Designing a minibinder against a DUF4411 family protein

An arginine on one of the target's helices stands out at this site: it carries a positive charge among aromatic side chains and forms hydrogen bonds to the binder's backbone. The target is a DUF4411 family protein from Staphylococcaceae, and the binder is a 72-residue helical miniprotein. Every structure and outcome here is computed, with no affinity measurement behind it.

Target sequence: MTEYLIDSNIFIEPYQRYYNFDIAPTYWDKFLTMYKNSILLVDKVKVEICKQTDDGKKDELQKWVEDECLPLNKGISSTSNQEVFNKFRAINKYVKESPYYKDSSYREWFSNPDKADPWLIAIAAVHGYTIVTFENQNNNLSSKNPTKKEPRIPDIRKEFDVECIDLFELMRRENCVI

Starting binder: QSIEEIEDELFDLQEEILNIDDIDEAEKLFKKLSKFEKKLNEFYARDDKDDLEDRVNYMAELAMMFLRRFQQ

In silico complex, binder last:
């Protein structure tokens, strides 16, 4: 059975754009079924979701995740596994040495504790998980004009043989019919 | 010392994490991080201090993960 690592935008974009809680409560029930069966929540992704609220105020999504998802115990620690740490170092080195990225792009992605992205790739590469994200690849990558923008999961995961899909493909794979 | 010089120094420490292969290098990194923390405490500008503290704490976490590798 395939396990999936979800990016924070897999919570945020449905909440904000596609399946608001008041309009589409059935989607969230079916999401919980997928979550229980096939999804792992990386600790750094949980922190990203929680950090969107300031001073202890929680938006509706954060409260729902805490009440409905966290009790299901699908959490995975990014920092407790030495193989993951070694893969994180390899990903870091790849971006640093890449002709497609300026140093500012590398520094932003790897020095920021709030960035789950490199840890998602490291965990997926070590365990054979599939990443689920709404991020799109950068079709304009060029060694002639290296980017200052942070790397994107779809571009970097390719170098580490990590599969990457969007929410709608996950729903098809998991027979999530609304 | 300017904020930009401190940021560059922090990013140099980030590079060291990529290449740490032994416990002596990890101990030297902890000492460098300790000196860097003292420099941050001497700053009067608050705008960037919290962000720099978060980045230093993150680098310390990465270094501790490395030390656990050698202490097992």
């Amino acid at each position: 059975m395939t396990e999936y690592l979800i990016d924070s935008n897999i919570f945020i974009e449905p909440y904000q754009r596609y399946y608001n809680f008041d309009i589409a409560p059935t989607y969230w029930d079916k999401f919980l079924t997928m979550y229980k069966n096939s999804i792992l929540l990386v600790d750094k992704v949980k922190v990203e979701i929680c950090k969107q609220t300031d001073d202890g105020k929680k938006d509706e999504l954060q409260k729902w995740v805490e009440d409905e998802c966290l009790p299901l115990n699908k959490g995975i620690s990014s920092t407790s596994n030495q193989e993951v740490f070694n893969k994180f170092r390899a990903i870091n080195k790849y971006v640093k040495e890449s002709p497609y990225y300026k140093d500012s792009s590398y520094r932003e992605w790897f020095s920021n504790p709030d960035k789950a992205d490199p840890w998602l790739i490291a965990i997926a590469a070590v365990h054979g998980y599939t990443i689920v994200t709404f991020e799109n690849q950068n079709n304009n990558l060029s060694s002639k004009n290296p980017t200052k923008k942070e790397p994107r999961i779809p571009d970097i995961r390719k170098e580490f043989d990590v599969e990457c899909i969007d929410l709608f493909e996950l729903m098809r794979r998991e027979n999530c019919v609304i | 010392q300017s904020i930009e010089e401190i940021e560059d120094e922090l990013f140099d420490l980030q590079e060291e994490i990529l290449n740490i292969d032994d416990i002596d290098e990890a101990e030297k990194l902890f000492k460098k991080l300790s000196k860097f923390e003292k420099k941050l405490n001497e700053f009067y500008a608050r705008d960037d201090k919290d962000d720099l503290e978060d980045r230093v704490n993150y680098m310390a976490e990465l270094a501790m993960m490395f030390l656990r590798r050698f202490q097992q």

That arginine is R89. Its aromatic company includes target F85, F88, Y106, F110 and W119, bordered by charged K93, K96, R107 and E108. The binder meets this surface with helices 1 and 3. Each mutant is built on, and compared with, the best design so far, called the current lead. All edits are in the binder.

We begin with Q14M/N19E in helix 1. Q14 lies against target Y106, F110 and S111, while N19 only grazes R89 and K93. The mutant is predicted to bind more tightly and becomes the current lead. M14 rests on F110 and S111, and E19 forms a salt bridge with K93. A greasy side chain beside a ring and an acid beside a lysine are both sensible matches, so either could be responsible.

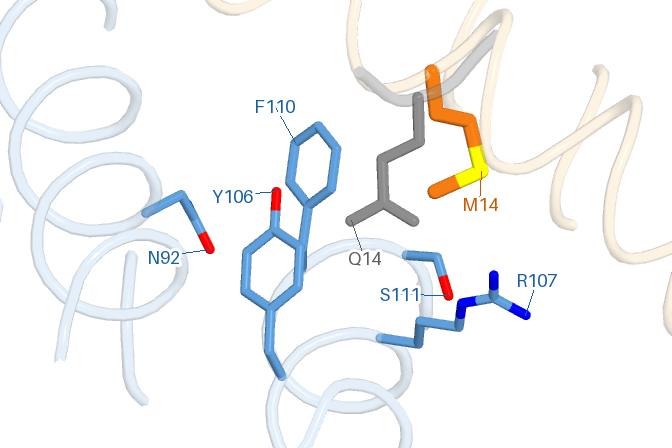
Q14M near target Y106, F110 and S111, with the old side chain gray, the new one orange and target residues blue. Each close-up shows one of several predicted models, with close polar atoms joined by dashes; the text counts only contacts that most of the models share.

Next is L18M/L62V/F66M. L18 contacts target R89 and F110, L62 sits among F85, F88 and W119, and F66 touches F85 and R89. The combination is computed to be unfavorable. M18 trades F110 for F85, F88 and N92, M66 keeps the old partners, and V62 reaches only F85. Valine may be too short for this aromatic cluster, though the binder's E19 also loses its bridge to K93.

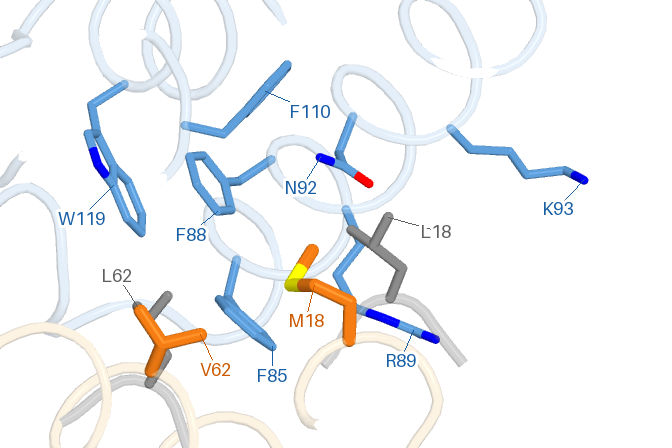
L18M and L62V among target F85, F88, R89, F110 and W119.

In I20E/R55Q/Y58Q, loop residue I20 starts with a backbone hydrogen bond to target R89. R55 pairs with E108 and hydrogen-bonds to S111, while Y58 covers S111, N112, P113 and W119. Predicted binding is essentially unchanged, and the current lead stays. E20 hardly reaches R89, Q55 has no stable partner, and Q58 retains only P113. The binder shifts, bringing its E15 against Y106 and F110, which may offset the losses.

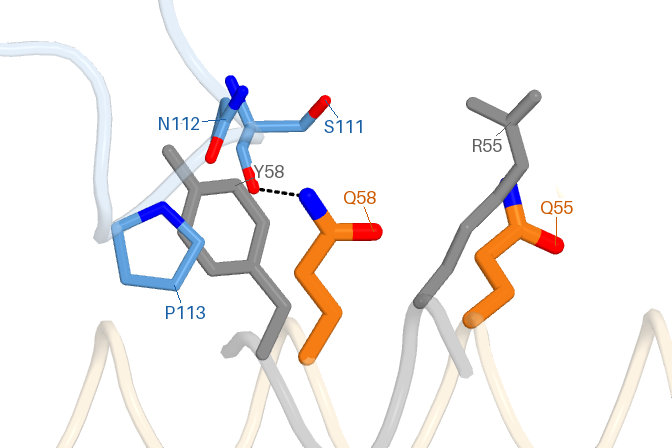
Y58Q and R55Q near target S111, N112 and P113, with the old binder laid onto the new pose.

L18E/R55S replaces the leucine touching target R89 and F110 and the arginine bonded to E108 and S111. This mutant is predicted to bind much more weakly. No reliable bound arrangement emerges, so its contacts cannot be read. Since R55 was just replaced without a net penalty, suspicion falls on placing a charge against F110, but the edits are not separated.

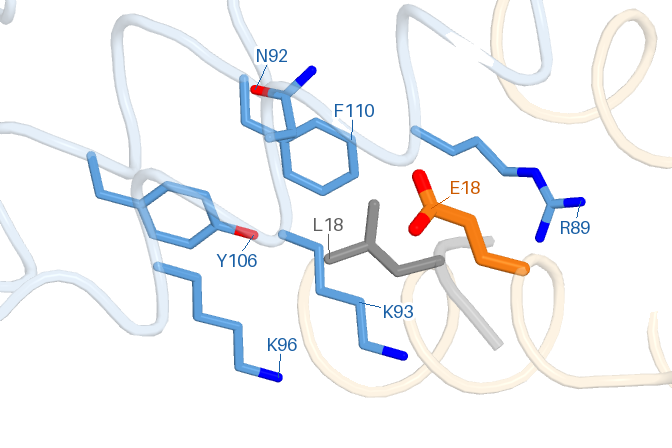
L18E near target R89, K93 and F110, with the mutant laid onto the earlier design's pose.

L18Q changes only that leucine, which lies against target R89 and F110. The edit is computed to be unfavorable. Q18 keeps the backbone hydrogen bond to R89 but loses the side-chain packing, and neighboring binder residues I17 and E19 lose their holds on F85, R89 and K93. Leucine's branched, nonpolar shape probably seats this whole end of the helix.

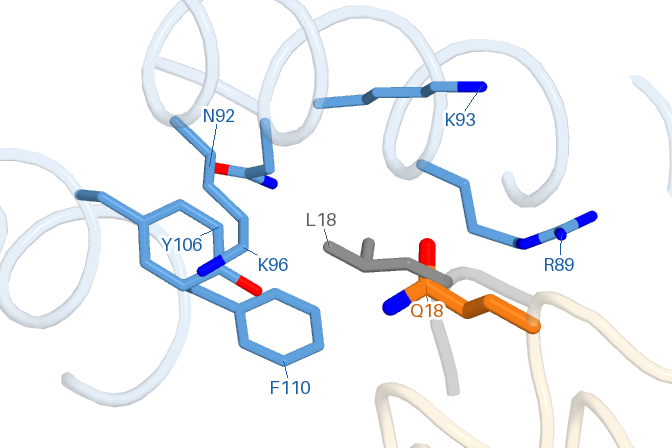
L18Q beside target R89, N92, Y106 and F110.

Now consider M14R/E19D/E61Y. M14 touches target F110 and S111, E19 pairs with K93, and E61 hydrogen-bonds to T79. Much weaker binding is predicted, and the binder finds no dependable placement. Arginine would bring positive charge near target R107, aspartate shortens the reach to K93, and tyrosine adds bulk by T79, but these explanations remain guesses.

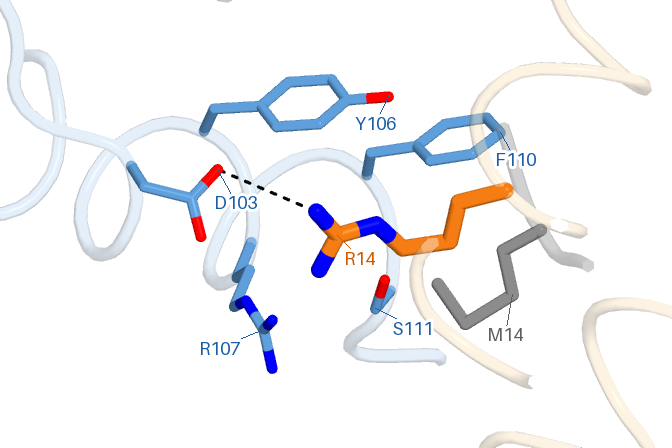
M14R near target Y106, R107, F110 and S111.

R69W alters a helix 3 arginine that touches target Q82 and sits close to the similarly charged R89. This edit is computed to be favorable and joins the current lead. W69 spreads across N81, Q82 and F85. The likely benefits are relief from charge repulsion and a broad ring to lay against the target, apparently outweighing some contacts lost by binder residues 61, 62 and 65.

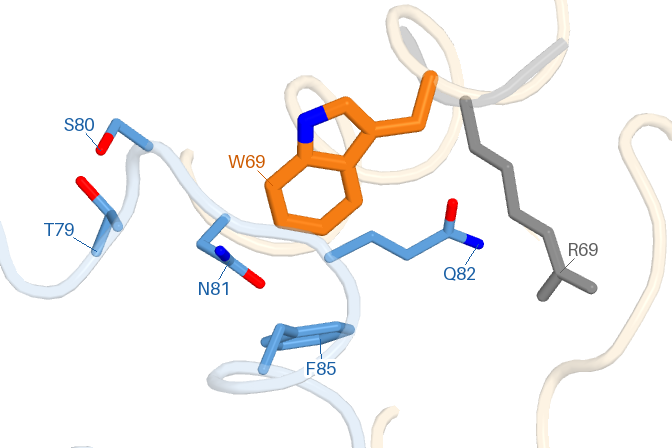
R69W beside target N81, Q82 and F85.

I3F/D12R changes two helix 1 residues with no lasting target contact. Tighter binding is predicted, and both edits are carried forward. Neither new residue engages the target, while binder M14 loses S111 and E15 loses a hydrogen bond to Y106. The contacts do not explain the gain.

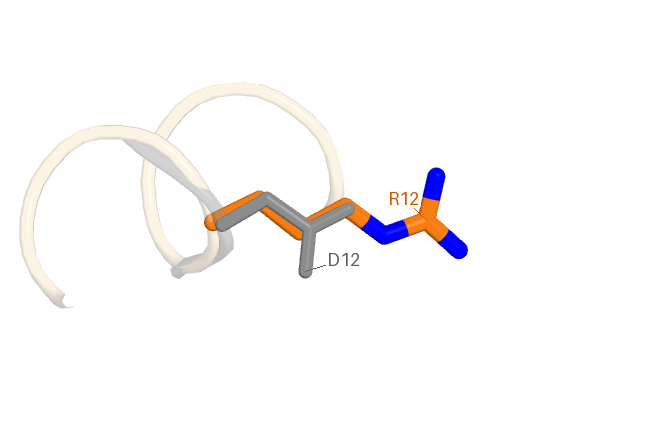
D12R, with no target residue close enough to be drawn.

In F11Y/M59L/F66L, F11 starts against target Y106, R107 and F110, M59 against F110 and S111, and F66 against F85. The mutant is predicted to bind more weakly. Y11 retains only R107 and L59 loses steady contact, whereas L66 still meets F85. Thinner packing around F110 is a plausible cause.

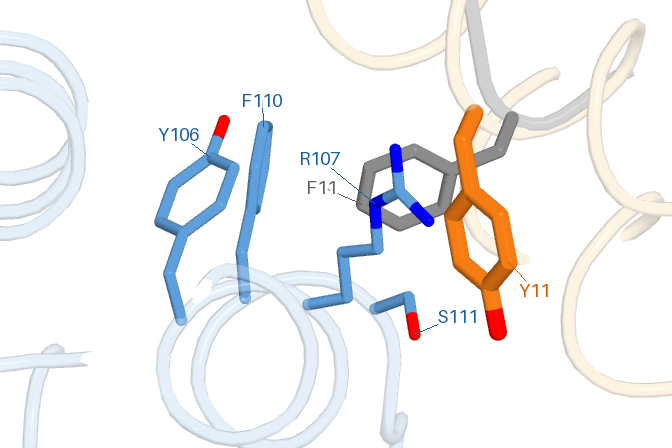
F11Y near target Y106, R107 and F110.

E42N/M59L combines an edit at a helix 2 glutamate, which has no stable target partner, with replacement of the methionine on F110 and S111. The pair is computed to be strongly unfavorable. Neither N42 nor L59 holds on to the target. Leucine may lack methionine's reach, although that hardly explains so large a drop, and E42N could disturb the binder itself.

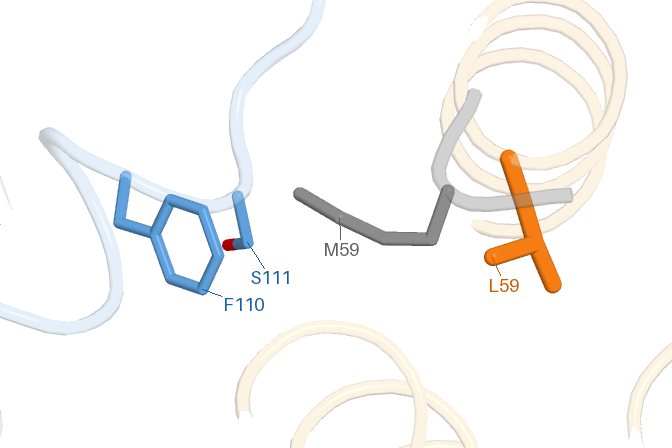
M59L beside target F110 and S111.

F11Y/M59L revisits the residues flanking target F110, this time leaving binder F66 alone. Predicted binding is weaker than for the current lead. Y11 again keeps only R107, and L59 touches S111 but misses F110. The earlier setback therefore did not require F66L. M59L is common to all three of these mutants, but it is never tested alone.

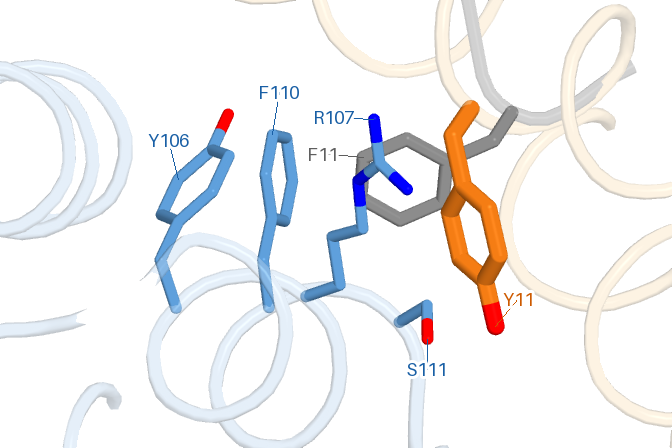
F11Y with target Y106, R107, F110 and S111.

D8E/E15D/F66L lengthens the acid paired with target R107, shortens the acid that meets K96 and Y106, and replaces the ring on F85. The set is computed to be favorable and gives a new current lead. E8 and D15 preserve the salt bridges, D15 adds a hydrogen bond to Y106, and L66 stays on F85. Binder M14 also gains contact with Y106, R107 and S111. The acids may now fit their partners better, though no single edit can claim the credit.

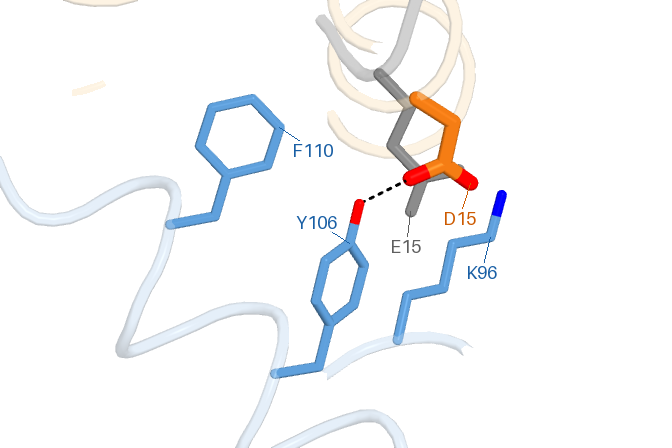
E15D near target K96, Y106 and F110.

L62Y/W69N exchanges the leucine among target F85, F88 and W119 and the tryptophan across N81, Q82 and F85. The prediction is for far weaker binding. Y62 keeps the old partners and adds F110, including a hydrogen bond to its backbone, while N69 touches only Q82. Losing the tryptophan's surface probably costs something, and tyrosine may crowd the cluster despite its added contacts.

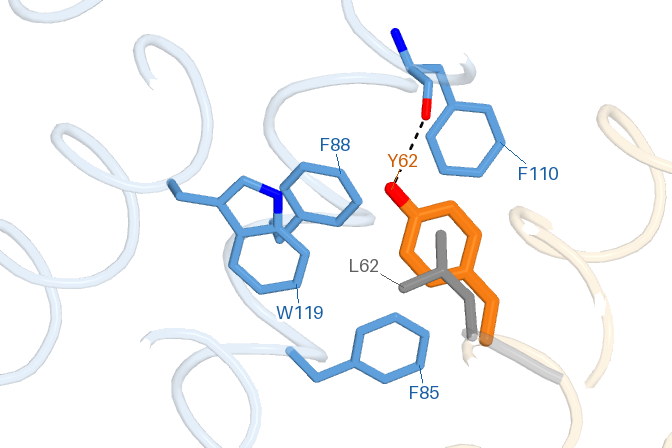
L62Y among target F85, F88, F110 and W119.

In L10I/L29V/M65Q, neither leucine has a steady target partner, and M65 lies against T79 and F85. This mutant is predicted to bind more tightly and takes over as the current lead. I10 and V29 remain out of contact, and Q65 merely brushes T79. Binder D15 settles against Y106 and Y58 reaches K44, but M14 loses much of its packing. These mixed changes offer no clear reason for the improvement.

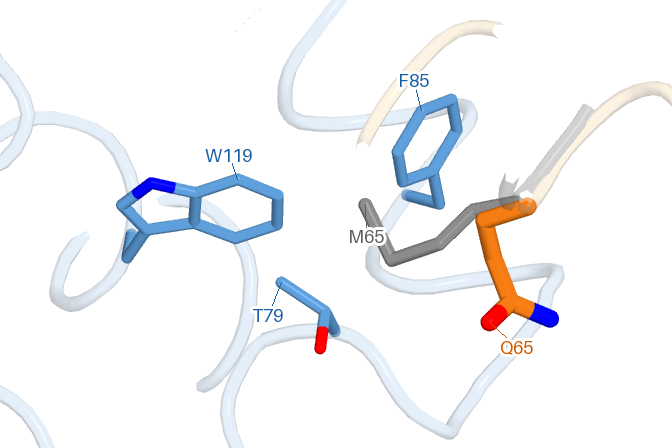
M65Q near target T79, F85 and W119.

M14F/D15H/L62F puts rings at three positions. M14 now only skims target F110 and S111, D15 touches K96 and hydrogen-bonds to Y106, and L62 occupies the F85, F88 and W119 cluster. The combination is computed to be highly unfavorable. F14 presses against F110 and S111, and F62 keeps leucine's partners. H15 still touches K96 and Y106 but gives up the hydrogen bond and the negative charge. That loss, or crowding by the rings, may be responsible.

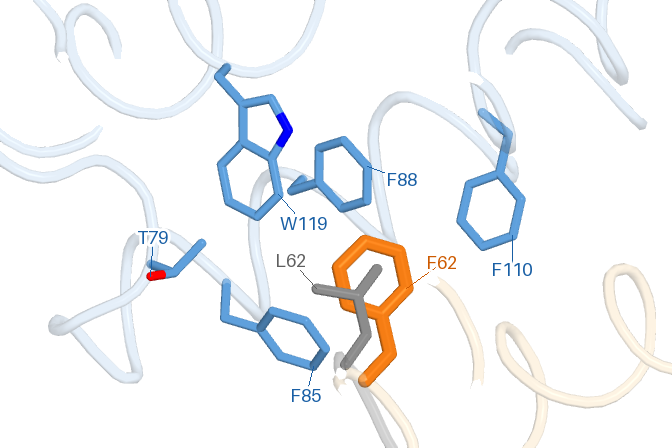
L62F among target F85, F88 and W119.

The best design overall is thus the one reached with L10I/L29V/M65Q. It carries I3F/D8E/L10I/D12R/Q14M/E15D/N19E/L29V/M65Q/F66L/R69W and is predicted to bind far more tightly than the starting binder, with a confidently modelled interface.

Final binder: QSFEEIEEEIFRLMDEILEIDDIDEAEKVFKKLSKFEKKLNEFYARDDKDDLEDRVNYMAELAMQLLRWFQQ

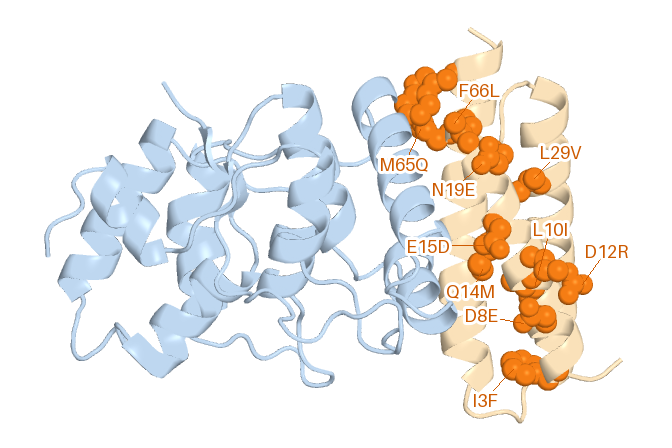
The whole final complex, with the target pale blue, the binder pale orange and side chains that differ from the start as orange spheres.

For this target, the predictions favor a nonpolar center edged with acids. Binder position 18 prefers leucine against target R89 and F110, and position 69 prefers tryptophan to arginine over N81, Q82 and F85. These are the firmest lessons, because single edits support them. Combined edits suggest keeping leucine at 62 among F85, F88 and W119, methionine at 59 by F110, and phenylalanine at 11 by R107, while leucine suffices at 66.

Around that center, the favored designs place acids at binder positions 8, 15 and 19, facing target R107, K96 and K93, and offer R89 backbone hydrogen bonds from positions 17 and 20. R55 and Y58 cover the target's E108 to P113 stretch but seem more replaceable. The predictions argue against polar side chains at 18 and positive charge at 69 near R89, and, less certainly, against either shrinking or enlarging the leucine at 62.